Designing an antibody against a Paenibacillaceae antitoxin

The target is a ribbon-helix-helix domain protein from Paenibacillaceae, the antitoxin component of a toxin-antitoxin system.

Target sequence: MSFDDLLKELQGQKSVQEDPDNISLEKLFNESFMRKHSSHSSFGDFVVKGNFQVETHEDIDNIPDELFDRHVSRETDFPDWKSMLEQAKADHAAAMK

Starting antibody Fv, numbered sequentially along each chain: VH: EVQLVESGGGLVKPGGSLRLSCAASGFTFSKDWMHWVRQAPGKGLEWVSSISYNGRYTYYADSVKGRFTISRDNSGNSLFLQMNSLRVEDTAVYYCAREGELIVGGQNTIALDNWGQGTLVTVSS VL: QSVLTQTPSASGTPGQRVTISCSGSRSNIGKQYVYWFQQFPGAAPQLLIYRNNERPSGVPARFSGSKSDTSASLAISGLRSEDEAHYYCAALDRSIKGYVFGGGTKVTVL

This is the structural model for those sequences.
Amino acid sequence: MSFDDLLKELQGQKSVQEDPDNISLEKLFNESFMRKHSSHSSFGDFVVKGNFQVETHEDIDNIPDELFDRHVSRETDFPDWKSMLEQAKADHAAAMK
Amino acid sequence: EVQLVESGGGLVKPGGSLRLSCAASGFTFSKDWMHWVRQAPGKGLEWVSSISYNGRYTYYADSVKGRFTISRDNSGNSLFLQMNSLRVEDTAVYYCAREGELIVGGQNTIALDNWGQGTLVTVSS
Amino acid sequence: QSVLTQTPSASGTPGQRVTISCSGSRSNIGKQYVYWFQQFPGAAPQLLIYRNNERPSGVPARFSGSKSDTSASLAISGLRSEDEAHYYCAALDRSIKGYVFGGGTKVTVL
């Protein structure tokens, strides 16, 4: 986090400019979402079940799609990562209203 | 021993219908994605359709969308392909294939590791 | 038209090395694992290579796979008469949401 980022957060500007495409995995996949769509209480537990090391969206982009998509389909009610991510973004946007 | 046995092929006129079956044994059928792949006489392999392990998600090649329906009965260890509005271009041997899970270096991977013998569908007037 | 572009034929004498190419795109080979299948006349395809370069049990070490960017290659070293067959590359495709295959390569042992 840069000093400029910290300053903007203290002034409240960063929260106003939050954008669904830049939302962290932690915010998107909160406990409510994970319990609704899987048997896991957190995204971390979901990831660990598949023996993946994931903290950022880029980490997932580096996993072959078939590995992560099949993990999603086995552990959640989604067919693939894209569908899971889109639902989480939609839920987050609805909650911001 | 994993076994997949297709049946239900035959000769049918254009516009007709056929229902293919694939009987599975020797593995936990309800844990694996299943696929239909076809091969026209003298031609290559063409993916037709896929179904998730629980039947909730289905996918189709553009050439068969709206005409073919994949389904499964997990209690009866069976995969199905309902083929409607058949065309001469659908003439092929139809294979069912298992997407099995393998573990390599402590991580799951997948492969189309078992195929049935195929069943011939001939669409001709 | 196959989605993946394969060498249509290849040949060699016993003991030689034969290489088959397979070309795809970012929606398939570029982001997914490559598979190879061997098919003898009148028989179903059999898995030969998975995860780009892994061999299932029973596949001899003289079969090897490789992948670079959006292309893949299958090599058969020490060619034998029993290797005469058709060979297909395959991968999952993001856009189609299913498997895509090459057109096949007929390997002839001279």

All structures and binding outcomes here are computed predictions, not measurements.

Q: What does heavy Glu99Asp + Ile110Thr do to the starting design?

A: It is predicted to diminish binding sharply. In CDR-H3, Glu99 forms a salt bridge with target Arg70, and Ile110 rests against target Glu66 and Arg70. Asp keeps the charge with less reach, while Thr offers less hydrophobic surface. Either could matter, but the mutant cannot be placed reliably on the target. The start remains the working design.

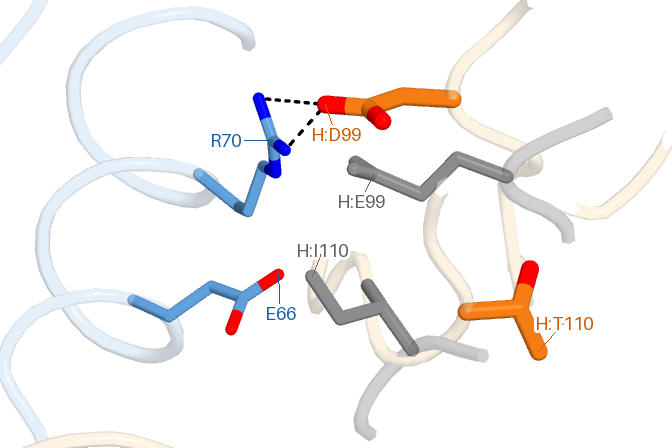
Heavy Ile110Thr and Glu99Asp near target Glu66 and Arg70, with old side chains gray, new ones orange and target residues blue. These views use one predicted model apiece and draw its polar contacts as dashes; some don't hold up in repeat predictions, and the text doesn't count them.

Q: How about heavy Tyr57His + light Tyr33Asp?

A: This brings a large predicted loss, with no dependable bound structure. Heavy Tyr57 in CDR-H2 hydrogen bonds to the backbone of target Asp77 and lies against Phe78 and Pro79. Light Tyr33 in CDR-L1 covers target Pro64, Glu66 and Leu67. Asp there would plausibly suit neither the hydrophobic residues nor the acid, though His may share the blame.

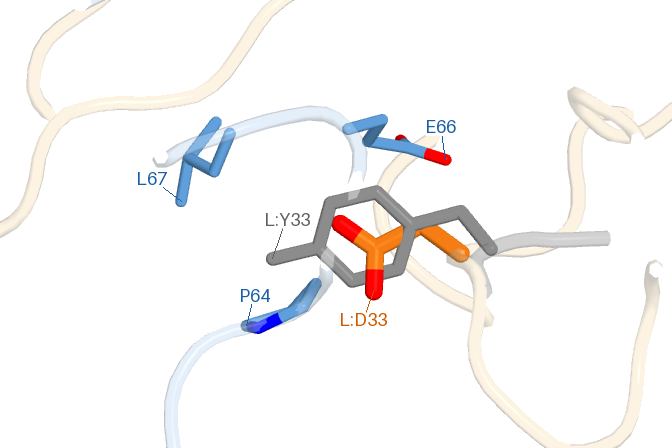
Light Tyr33Asp with target Pro64, Glu66 and Leu67.

Q: What happens with heavy Trp33Tyr + light Lys31Trp?

A: The mutant is expected to be a much weaker binder. Heavy Trp33 in CDR-H1 leans on target Arg70, while light Lys31 in CDR-L1 only brushes target Asp61, Pro64 and Asp65. The mutations shrink one ring and replace a positive charge near acids with a bulky aromatic. Where the new side chains would sit is uncertain.

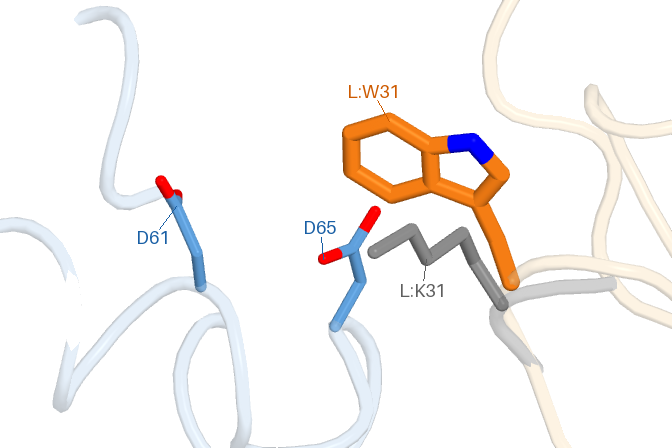
Light Lys31Trp laid onto the earlier design's pose, beside target Asp61 and Asp65.

Q: And heavy Trp33Tyr + Glu101Ile?

A: Predicted affinity stays about level, so the working design is unchanged. Tyr33 keeps the contact with target Arg70 and adds a hydrogen bond to Ser73. In CDR-H3, Ile101 gives up the salt bridge to target Arg74, and heavy Ile110 slips off Arg70. Since Tyr33 is tolerated here, light Trp31 looks the likelier cause of the previous loss.

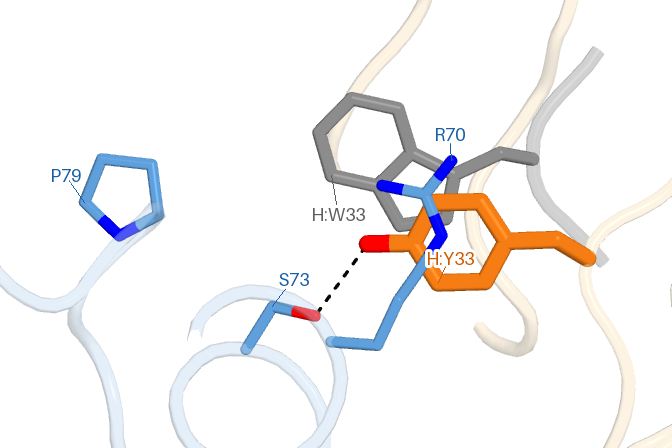
Heavy Trp33Tyr with target Arg70, Ser73 and Pro79.

Q: What about heavy Lys31Glu + light Lys31Trp?

A: It comes out far behind in the prediction and has no trustworthy placement. Heavy Lys31 in CDR-H1 binds target Arg74 through its backbone, which Glu could in principle also do. Suspicion again falls on light Trp31 beside the target's acids, although it is never tested alone.

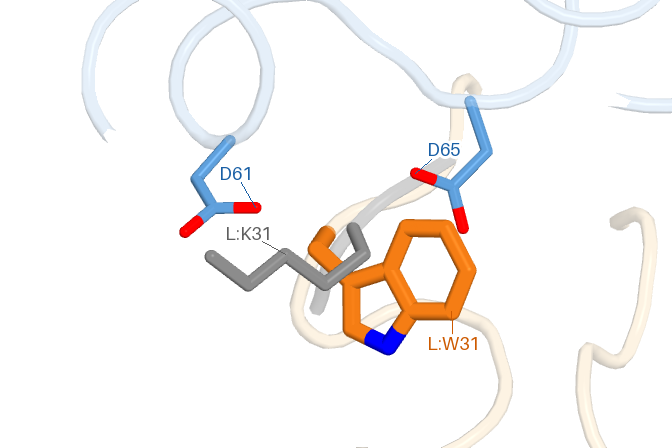
Light Lys31Trp near target Asp61 and Asp65, overlaid on the earlier design's pose.

Q: How does heavy Lys31Tyr + Trp33Gln fare?

A: Predicted affinity decreases, and the mutant is dropped. These CDR-H1 positions originally meet target Arg74 and Arg70, respectively. Gln lacks the flat face that Trp or Tyr can lay against an arginine, which may be the cost, but the modelled complex is too uncertain to tell.

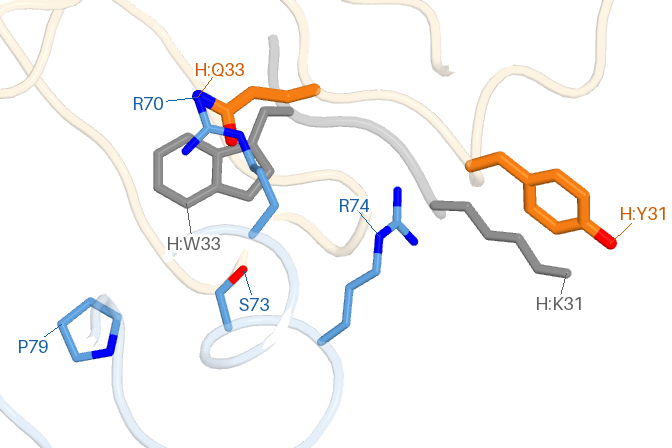
Heavy Trp33Gln and Lys31Tyr with target Arg70, Ser73, Arg74 and Pro79.

Q: What does light Leu92Tyr do?

A: It is predicted to boost binding greatly, and the mutant becomes the working design. In CDR-L3, Leu92 touches target Glu66, whereas Tyr spans Asp65 as well. Its neighbors adjust: light Tyr99 gains a hydrogen bond to Glu66, light Gln32 shifts its backbone partner from Glu66 to Asp65, and light Tyr33 loses its bond to Glu66. A more polar side chain probably suits this acidic stretch of helix better than Leu.

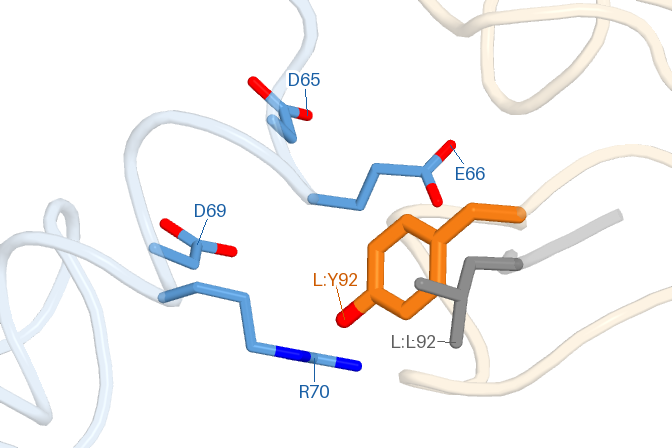
Light Leu92Tyr with target Asp65, Glu66, Asp69 and Arg70.

Q: What about heavy Tyr57Leu + light Tyr33Leu?

A: The pair comes out ahead in the prediction and is carried forward. Heavy Leu57 keeps target Pro79 but lets go of Asp77 and Phe78. Light Leu33 covers target Pro64 and Leu67 as Tyr did, and heavy Ile110 now reaches Leu67, while light Tyr92 draws away from Asp65. Compact hydrophobic side chains seem to fit these nonpolar patches, but neither mutation can take sole credit.

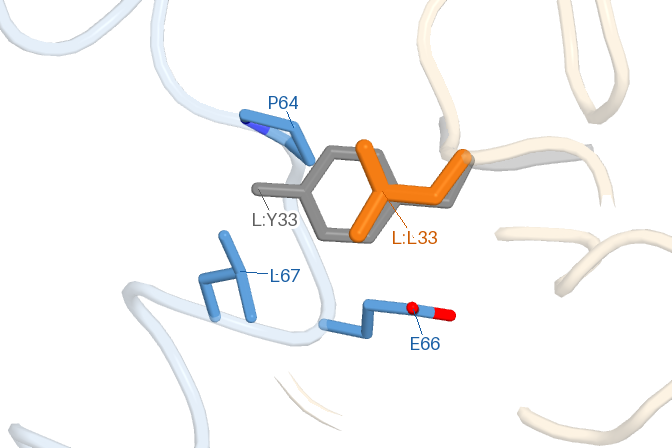
Light Tyr33Leu with target Pro64, Glu66 and Leu67.

Q: What happens when heavy Glu101Lys reverses a charge?

A: Predicted binding hardly moves, and Glu stays. The salt bridge with target Arg74 gives way to two positive charges close together, and heavy Lys31 loses its backbone bond to that arginine. Together with the Ile101 result, this suggests the bridge contributes little.

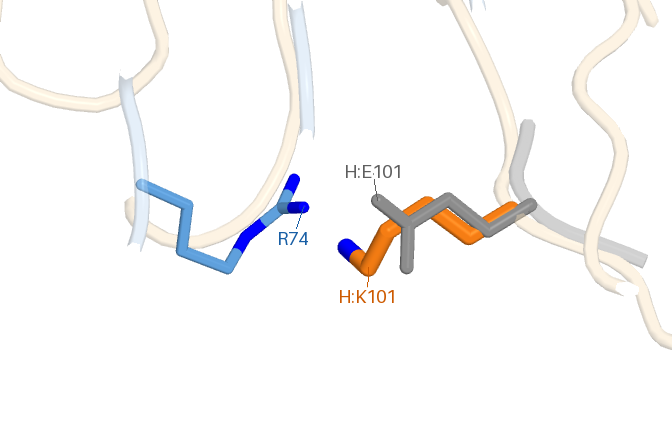
Heavy Glu101Lys beside target Arg74.

Q: How does light Tyr92Asn + Arg94Asn compare?

A: It gives a predicted gain and becomes the working design. In CDR-L3, Asn92 stays against target Glu66 and adds a hydrogen bond to it, while Asn94 replaces a salt bridge to target Asp65 with a hydrogen bond. Light Lys31 also trades a salt bridge with Asp65 for a backbone bond, and heavy Arg56 picks up the backbone of target Thr76. Well-placed neutral donors may serve these acids better than extra charge, though the two mutations cannot be separated.

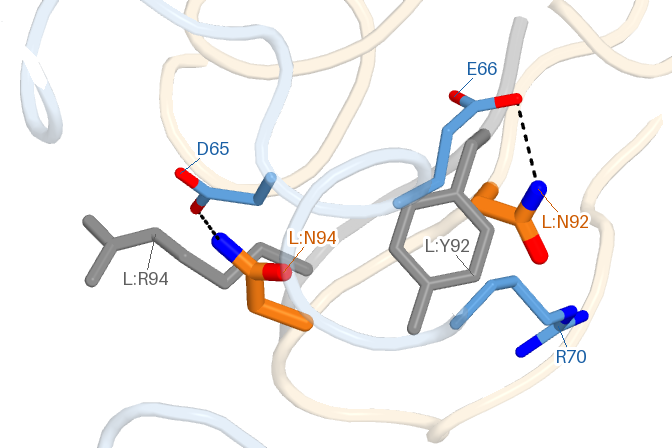
Light Tyr92Asn and Arg94Asn with target Asp65, Glu66 and Arg70.

Q: What does heavy His35Tyr + light Lys31Gly do?

A: Predicted affinity decreases steeply, and the antibody sits differently on the target. At the end of CDR-H1, Tyr35 hydrogen bonds to target Arg70, which His only grazed. Light Gly31 loses the backbone bond to target Asp65. Gly may loosen its loop, or the larger Tyr may push the antibody out of position.

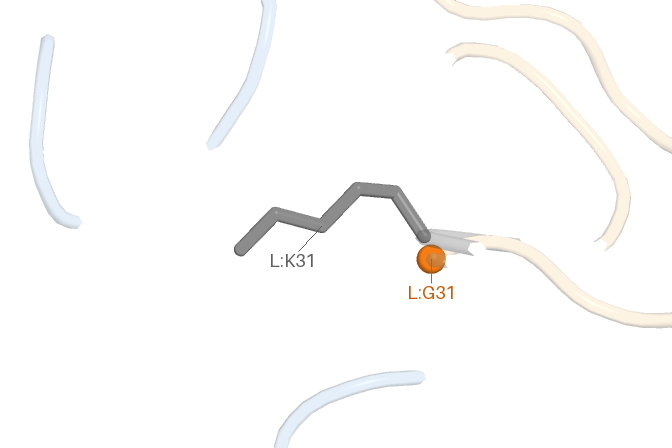
Light Lys31Gly, with the old binder laid onto the new pose and no target residue near enough to draw.

Q: And heavy Trp33Gln + Asn108Phe?

A: This mutant is expected to be a weaker binder. Gln33 still touches target Arg70 and adds a hydrogen bond to it. In CDR-H3, Phe108 settles against target Leu67, which Asn scarcely reached. The added contacts do not explain the loss, but both Gln33 mutants fall behind, hinting that a ring is preferred there.

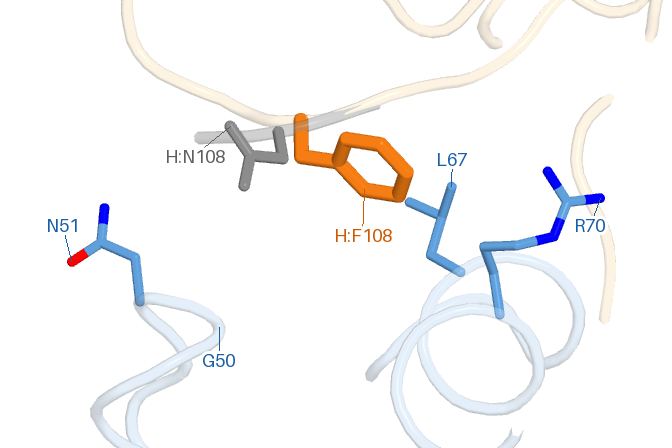
Heavy Asn108Phe with target Gly50, Asn51, Leu67 and Arg70.

Q: What about light Arg51Leu?

A: The prediction is essentially unchanged, so Arg stays. This CDR-L2 residue only skims target Leu67, and Leu makes no lasting contact. The position probably lies too far out to matter much.

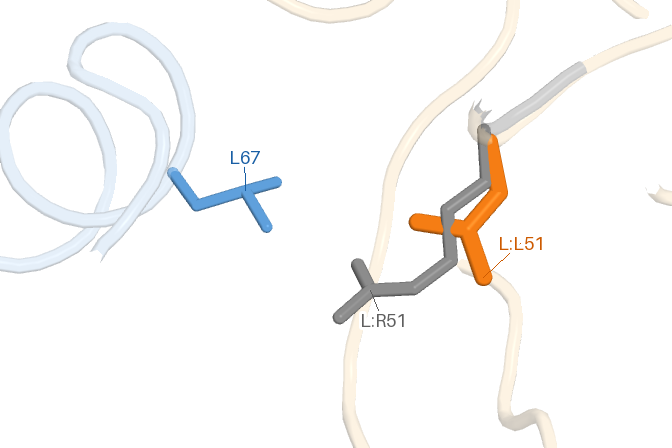
Light Arg51Leu near target Leu67.

Q: How does heavy Tyr53Gln + light Lys31Arg fare?

A: It finishes about even in the prediction and is not kept. Light Arg31 retains the backbone bond to target Asp65, adds a salt bridge to it and hydrogen bonds to the backbone of Asp61. In CDR-H2, Gln53 largely gives up the hold Tyr had on target Arg74, and heavy Lys31 loses its bond there too. The effects may cancel, or both may be small.

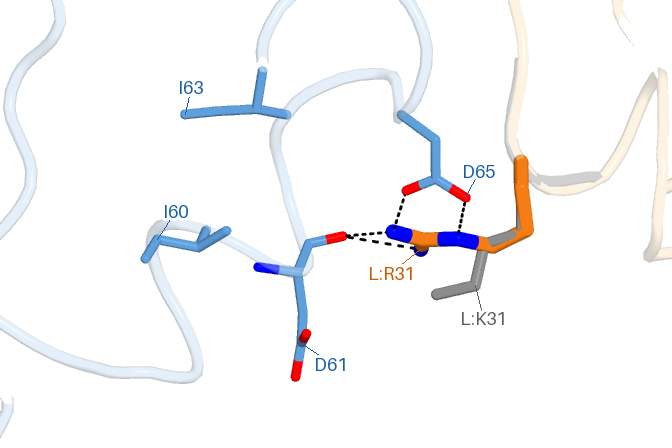
Light Lys31Arg with target Ile60, Asp61, Ile63 and Asp65.

Q: What happens with light Gln32Ile + Leu33Phe?

A: The result is a large predicted loss. In CDR-L1, Gln32 lies against target Asp65 and Glu66 and hydrogen bonds to the Glu66 backbone, whereas Ile merely touches Glu66. Phe33 covers the same residues as Leu but loses its backbone bond to Glu66. Light Lys31 and Asn92 lose their bonds to Asp65 and Glu66 as well, so a disrupted polar network is the likely cause.

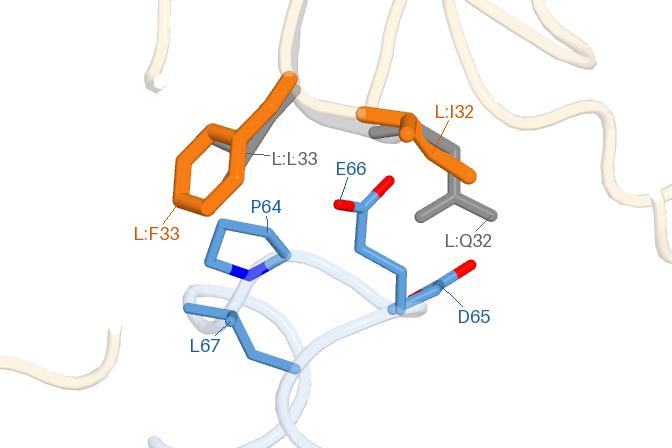
Light Leu33Phe and Gln32Ile with target Pro64, Asp65, Glu66 and Leu67.

Q: What does heavy Lys31Thr + light Gln32Asp do?

A: It is predicted to diminish binding severely, leaving no credible bound structure. Heavy Thr31 could in principle keep the backbone bond to target Arg74. Light Asp32, however, swaps a hydrogen bond donor for a negative charge beside target Asp65 and Glu66, making it the more plausible culprit.

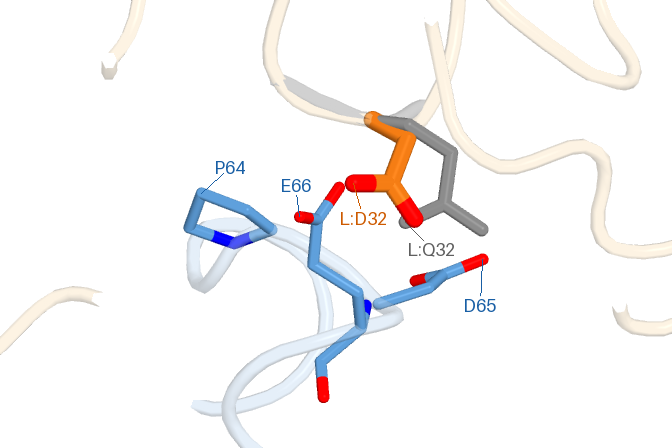
Light Gln32Asp laid onto the earlier design's pose, with target Pro64, Asp65 and Glu66.

The best design overall carries heavy Tyr57Leu + light Tyr33Leu + light Leu92Asn + light Arg94Asn. It is expected to be a much stronger binder than the start, and its interface is modelled with confidence.

Final sequence: VH: EVQLVESGGGLVKPGGSLRLSCAASGFTFSKDWMHWVRQAPGKGLEWVSSISYNGRLTYYADSVKGRFTISRDNSGNSLFLQMNSLRVEDTAVYYCAREGELIVGGQNTIALDNWGQGTLVTVSS VL: QSVLTQTPSASGTPGQRVTISCSGSRSNIGKQLVYWFQQFPGAAPQLLIYRNNERPSGVPARFSGSKSDTSASLAISGLRSEDEAHYYCAANDNSIKGYVFGGGTKVTVL

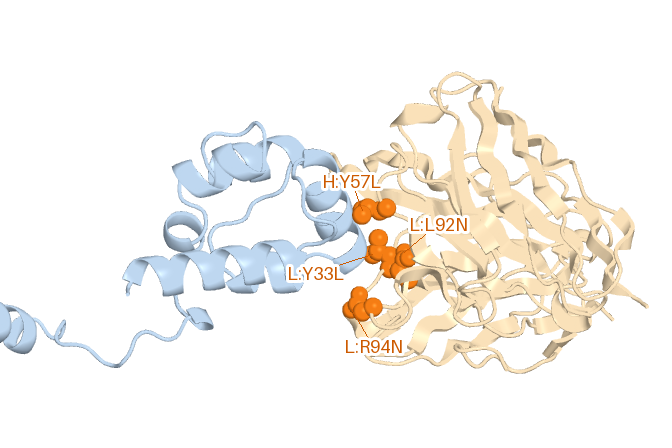
The whole final complex, with the target pale blue, the binder pale orange and side chains that differ from the start as orange spheres.

The predictions favor neutral hydrogen bond donors around target Asp65 and Glu66, supplied by light Gln32, Tyr35, Asn92 and Asn94. They favor compact hydrophobic side chains at light 33, over target Pro64 and Leu67, and at heavy 57, against target Pro79, while heavy Arg56 holds the backbone of that target loop. For target Arg70, they support keeping an aromatic ring at heavy 33 and Glu at heavy 99, with heavy Ile110 nearby on Glu66 and Leu67. Heavy 101 and light 51 appear forgiving.

Judging from paired mutations, the things to avoid are acids at light 32 or 33, Ile at light 32, Trp or Gly in place of Lys or Arg at light 31, Gln at heavy 33, and shortening heavy 99 and 110 together.